# Shaping a minibinder for an Emergomyces helical bundle

A phenylalanine stands out on one long helix of the target, followed along the same face by a methionine and leucines, with charged residues at their flanks. The target is the subtelomeric hrmA-associated cluster protein AFUB-079030/YDR124W-like helical bundle domain-containing protein from Emergomyces, possibly represented here by a single domain.

Target sequence: MWPERHNGSPIENPAHFLFENVDDELKGKIDEHLEGFNHIVGSDKFKEITIIHVETIDRYLSHYDIDVLELDRYRGPDENQSKWWPNKFRDARPKDLYKPELSIINTYIFLQVLRTHGIPVAELRDQTKKIVQSMDDEDMAIIEDAYERRSQAEAFEKEMKKKAAALDDLERMALDQQPGRSH

Starting sequence of the 68-residue binder: MNFYKKLEKLIKKLKKSKNSTKTIKILRKLYRLLADFDSDFLEYYSKIIKKIIKIADKTFDKIIKKFA

All structures and binding effects described here are model predictions, not experimental findings.

At the start, the binder's second and third helices lie against target F156, M160, L167 and L170, while the loop between them reaches target K29. Every edit is to the binder, and each design is compared with the working design, the best so far.

## Design 1: K to S at position 25, F to Y at 41, K to R at 66

From what the model says, these edits likely have little effect on binding, and the working design stands. In the loop, Y41 adds hydrogen bonds to target E32 and the backbone of target K29. On the second helix, S25 gives up contact with target E171, perhaps offsetting that gain. Position 66 has no lasting contact either way.

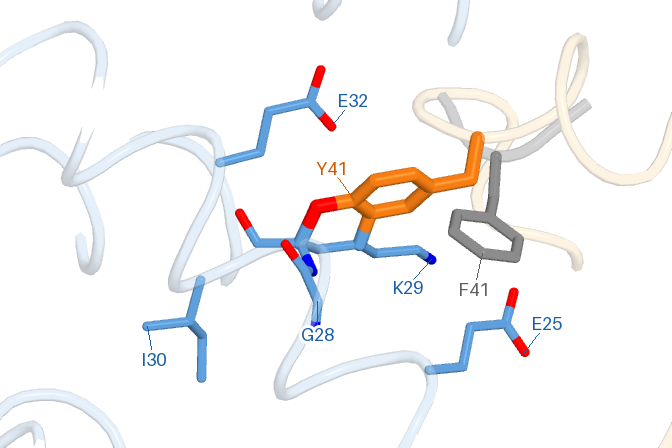
F to Y at position 41 near target K29 and E32, with the old side chain gray, the new one orange and target residues blue. Only one of the repeated predictions is pictured each time, with dashes for its possible hydrogen bonds; a bond that most other predictions lack is treated as absent in the text.

## Design 2: S to G at position 20, L to V at 27, D to R at 38, F to L at 41

The modeled edits appear to leave binding about the same and are not kept. R38 trades a salt bridge with target K29 for a hydrogen bond to target Q112, but sits near the like charge of target R115. V27 still meets target L167, L41 touches target E25 and K29, and position 20 stays off the interface.

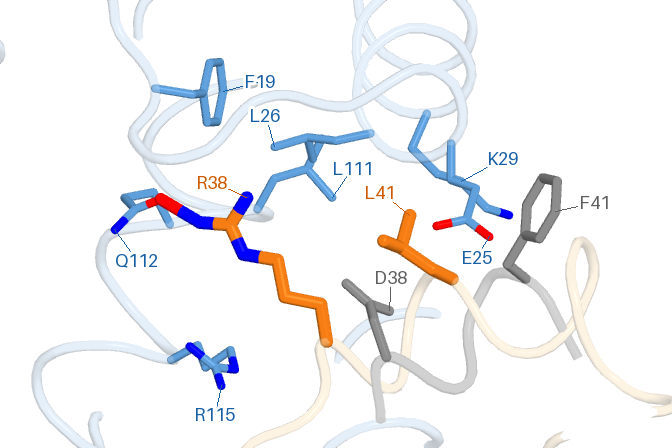
D to R at position 38 and F to L at 41, with target L26, K29, Q112 and R115.

## Design 3: D to K at position 40, F to L at 60

Once these edits are introduced, the binder is predicted to be weaker, so they are dropped. On the third helix, F60 spans target K163, A166 and L167, whereas the smaller leucine reaches only L167. K40 loses the aspartate's contact with target K29 and only grazes target E32 and R149. Either loss could be responsible.

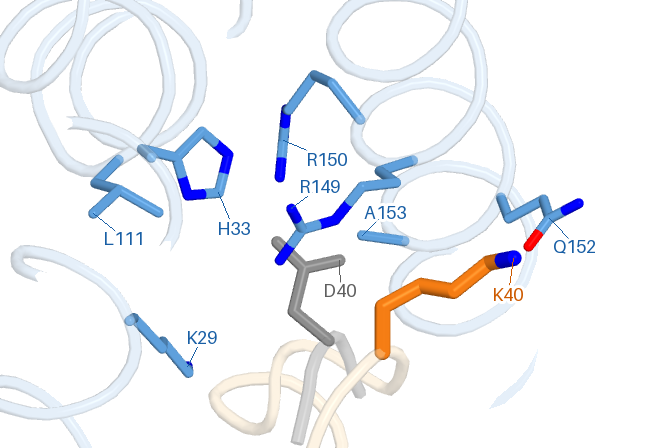
D to K at position 40, with target K29, H33 and R149.

## Design 4: D to T at position 38, E to V at 43, Y to E at 45

According to the model, these loop edits likely enhance binding, and this becomes the working design. Where glutamate made no steady contact, V43 rests against target F156, a plausible gain from covering an aromatic ring with a nonpolar group. T38 gives up the salt bridge and backbone hydrogen bond to target K29 and just brushes target R115. Position 45 remains out of contact.

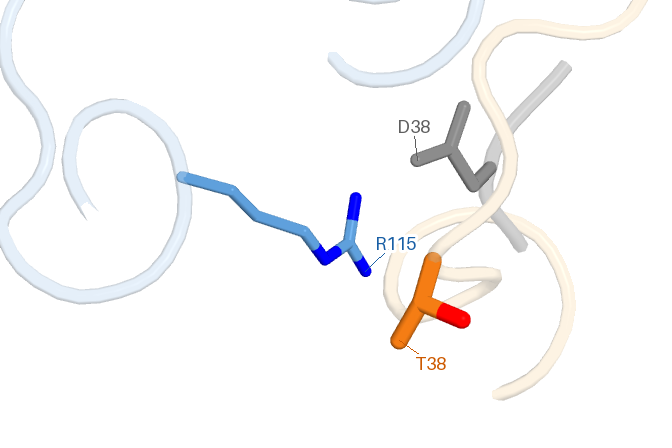
D to T at position 38 near target R115, with the old binder laid onto the new pose.

## Design 5: L to W at position 27, V to M at 43

This pair appears in the model to impair binding severely and is discarded. No reliable bound arrangement emerges, so the new contacts are unknown. L27 and V43 lay against target L167 and F156, respectively, and larger side chains may not fit there.

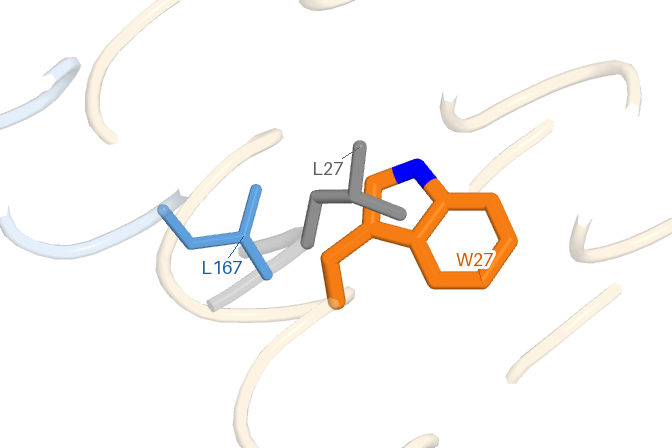
L to W at position 27, with target L167.

## Design 6: A to Q at position 35, L to M at 42, I to Q at 53

With these edits in place, predicted binding weakens, and the working design is unchanged. Q35 adds contact with target E157 but loses a backbone hydrogen bond to target R115. Q53 puts a polar amide against target F156 and M160, probably a poorer match than isoleucine. Position 42 makes no steady contact before or after.

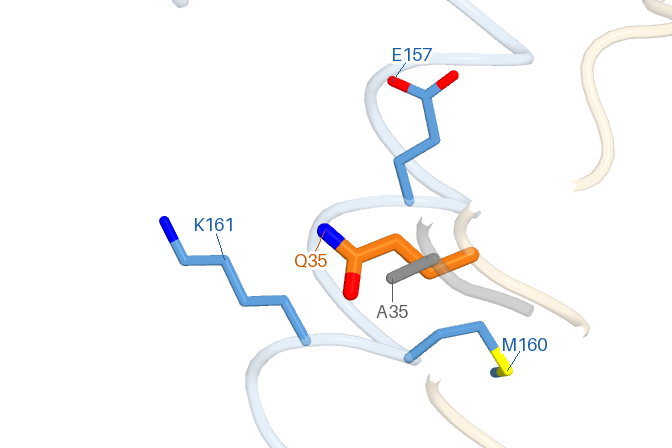
A to Q at position 35, with target E157, M160 and K161.

## Design 7: R to I at position 32, S to H at 39, D to K at 40, F to Y at 67

From what the model says, this set likely enhances binding, and it is carried forward. The binder shifts on the target. H39 settles against target L26 and R115, and K40 pairs with target D23, replacing the aspartate's salt bridge to target R150. I32 exchanges a salt bridge with target D168 for nonpolar contact with A164, while Y67 stays on target L170. Binder T38 now touches target F156 and hydrogen bonds to E157.

K40 also appeared in the unsuccessful design 3, without that acidic partner, so its value may depend on its surroundings.

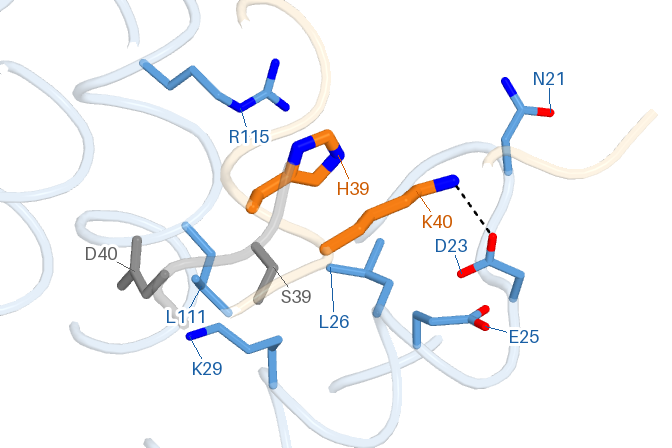
D to K at position 40 and S to H at 39, near target D23, L26 and R115, with the old binder laid onto the new pose.

## Design 8: R to K at position 28, Y to L at 31, L to V at 42

As modeled, these edits appear to leave binding essentially unaffected and are not adopted. K28 keeps the positive charge, pairing with target D168 and E171. L31 trades contact with target M160 and L167 for A164 while still touching K163, and V42 loses touch with target K29.

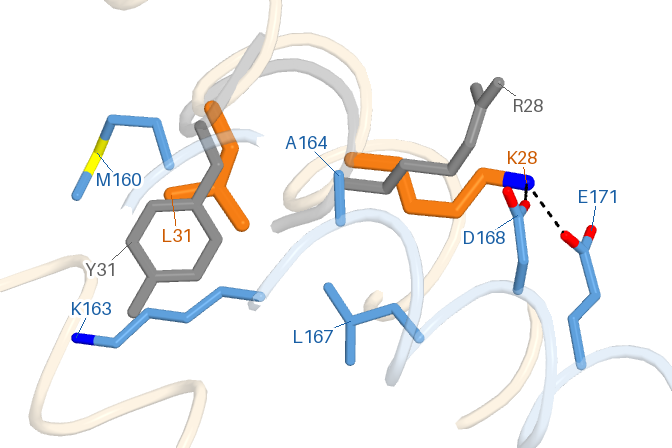
R to K at position 28 and Y to L at 31, with target M160, L167, D168 and E171.

## Design 9: L to A at position 27, K to E at 40, F to Q at 41, V to K at 43

Once these edits are made, the binder is expected to bind more weakly, and they are set aside. The pose moves, and both F41 and V43 give way to polar residues that leave target F156. A27 scarcely reaches target L167, and E40 loses the salt bridge to target D23. New hydrogen bonds, from E40 to target H33 and Q41 to target E32, apparently do not compensate.

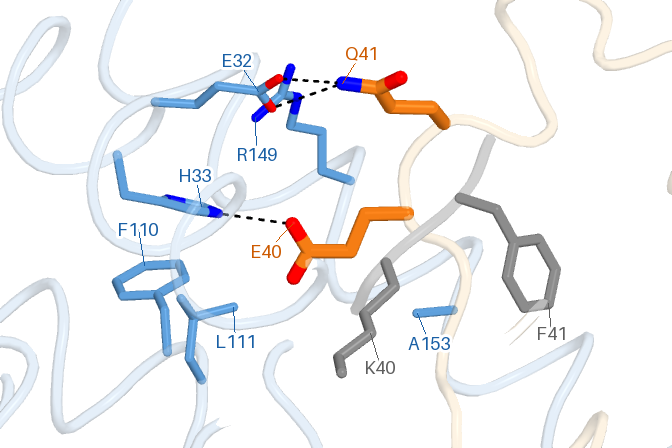
K to E at position 40 and F to Q at 41, near target E32 and H33, with the old binder laid onto the new pose.

## Design 10: L to G at position 42, A to Q at 68

The model suggests that this pair likely enhances binding, and it joins the working design. G42 retains little of the leucine's contact with target K29, and position 68 has no steady partner. Nearby, however, binder V43 gains target A153 and binder Y44 gains target F156. Glycine's flexibility may let the loop settle closer.

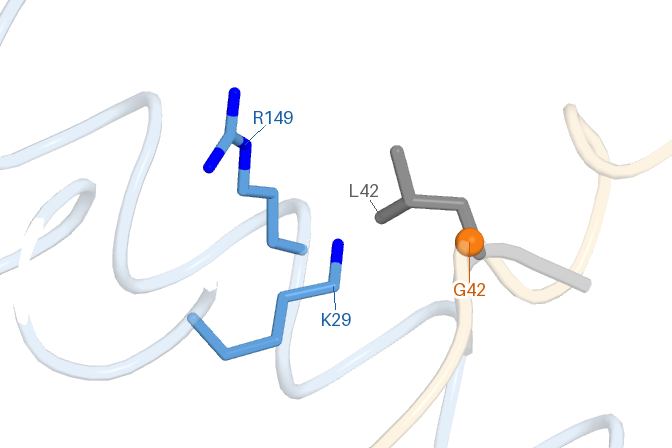
L to G at position 42, with target K29 and R149.

## Design 11: L to F at position 27, A to M at 35, I to M at 64

These edits appear in the model to impair binding severely and are abandoned. The original residues contacted target L167, K161 and L170, respectively, but no dependable pose is found for their replacements. As in design 5, an aromatic residue occupies position 27, suggesting crowding, though neither design isolates it.

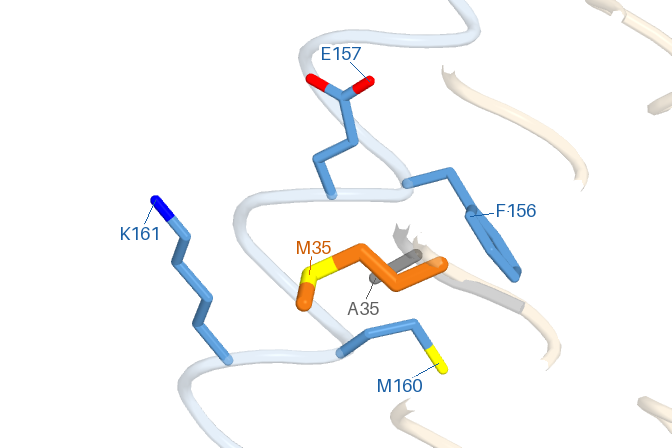
A to M at position 35, with target E157, M160 and K161.

## Design 12: F to M at position 41, Y to I at 44, F to L at 60

Once these three edits are introduced, the binder becomes much weaker in the prediction, so none is retained. M41 leaves target F156 for target E25, and L60 loses target A166. I44 still touches target Q152 and F156. Removing three aromatic rings together probably thins the nonpolar interface.

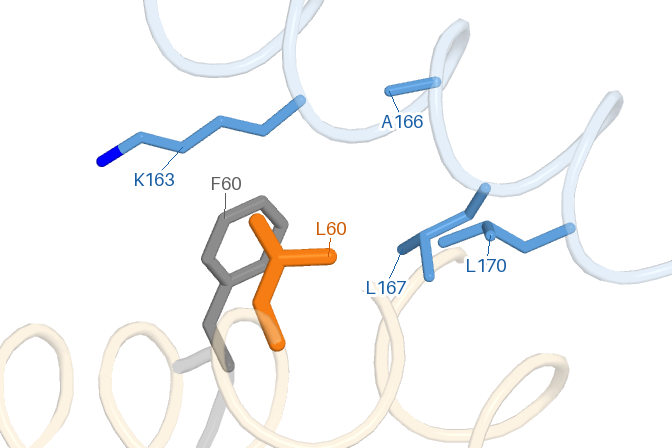
F to L at position 60, with target K163, A166, L167 and L170.

## Design 13: Y to L at position 4, T to I at 21, F to G at 37

From what the model says, these edits likely enhance binding, giving a new working design. Early in the second helix, where threonine had no steady partner, I21 meets target A174, L175 and Q178, plausibly extending the nonpolar interface. On the first helix, L4 largely withdraws from target E25, while binder N2 and the backbone of F3 engage target D23. Position 37 has no steady contact in either form.

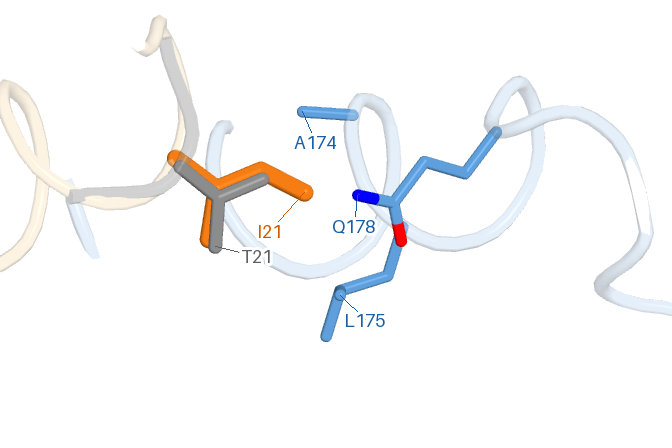
T to I at position 21, with target A174, L175 and Q178.

## Design 14: Y to F at position 31, E to R at 45, F to H at 60

The modeled combination appears to impair binding and is not kept. The more polar H60 touches target L170 in place of K163, A166 and L167, and binder L27 and R28 also lose L167. These losses may outweigh relieving the repulsion between binder E45 and target E32. F31 keeps the tyrosine's contacts and adds target A164.

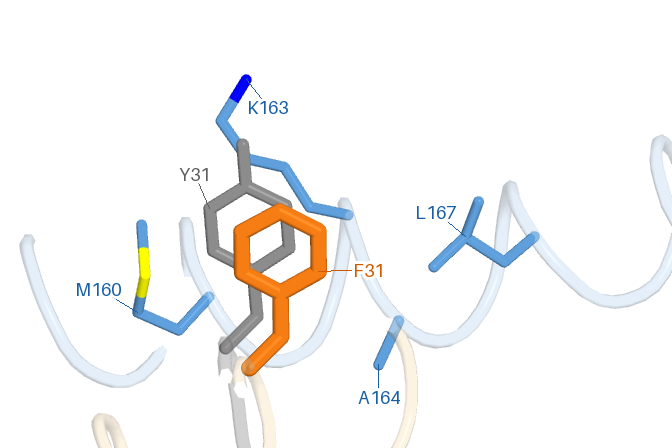
Y to F at position 31, with target M160, K163, A164 and L167.

## Design 15: Y to F at position 31, T to N at 38, Y to S at 44

With these edits introduced, predicted binding is far weaker, and the working design stands. S44 loses the tyrosine's contacts with target Q152 and F156, a likely cost, and the binder's N-terminus releases target D23. N38 moves its hydrogen bond from target E157 to the backbone of A153. F31 preserves its contacts, which therefore do not explain the decline.

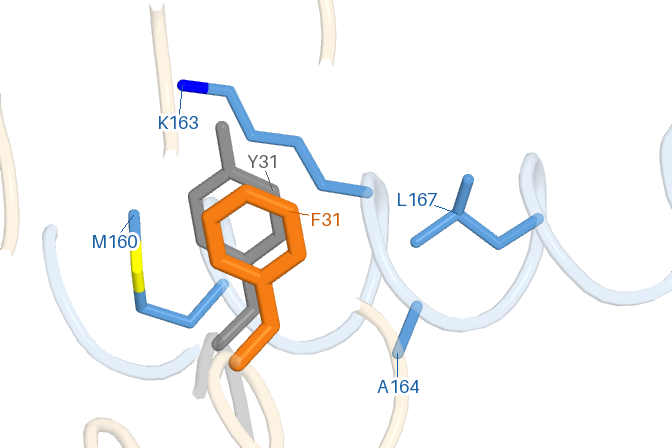
Y to F at position 31, beside target M160, K163 and L167.

## The resulting binder

The best overall is design 13, which also carries the edits of designs 4, 7 and 10. It is predicted to bind far better than the starting binder, with a confidently modeled interface.

Final sequence: MNFLKKLEKLIKKLKKSKNSIKTIKILRKLYILLADGTHKFGVYESKIIKKIIKIADKTFDKIIKKYQ

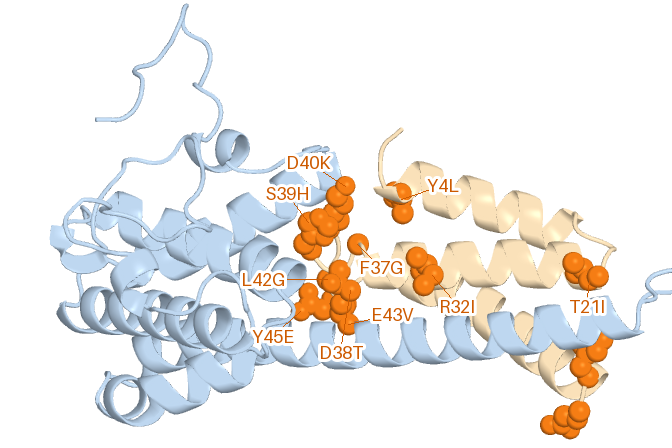
The final complex, with the target pale blue, the binder pale orange and side chains that differ from the start as orange spheres.

## What this target wants

The predictions favor nonpolar coverage along the target's long helix, although grouped edits leave individual contributions uncertain. Target F156 is surrounded by binder L34, T38, F41, V43, Y44 and I53. Farther along, binder I24, L27, Y31 and F60 cover target L167, I63, I64 and Y67 meet target L170, and I21 reaches target L175.

At the edges, the predictions favor complementary charges: a positive residue at binder position 28 for target D168 and E171, binder D57 for target K163, and binder K40 for target D23. The favored loop also has H39 against target R115 and glycine at position 42.

They favor keeping phenylalanine at binder position 60, a medium aliphatic residue at 27 and alanine at 35. The changes to avoid are aromatic bulk at 27 and replacements at 41, 43, 44 or 53 that uncover target F156 or press a polar group against it.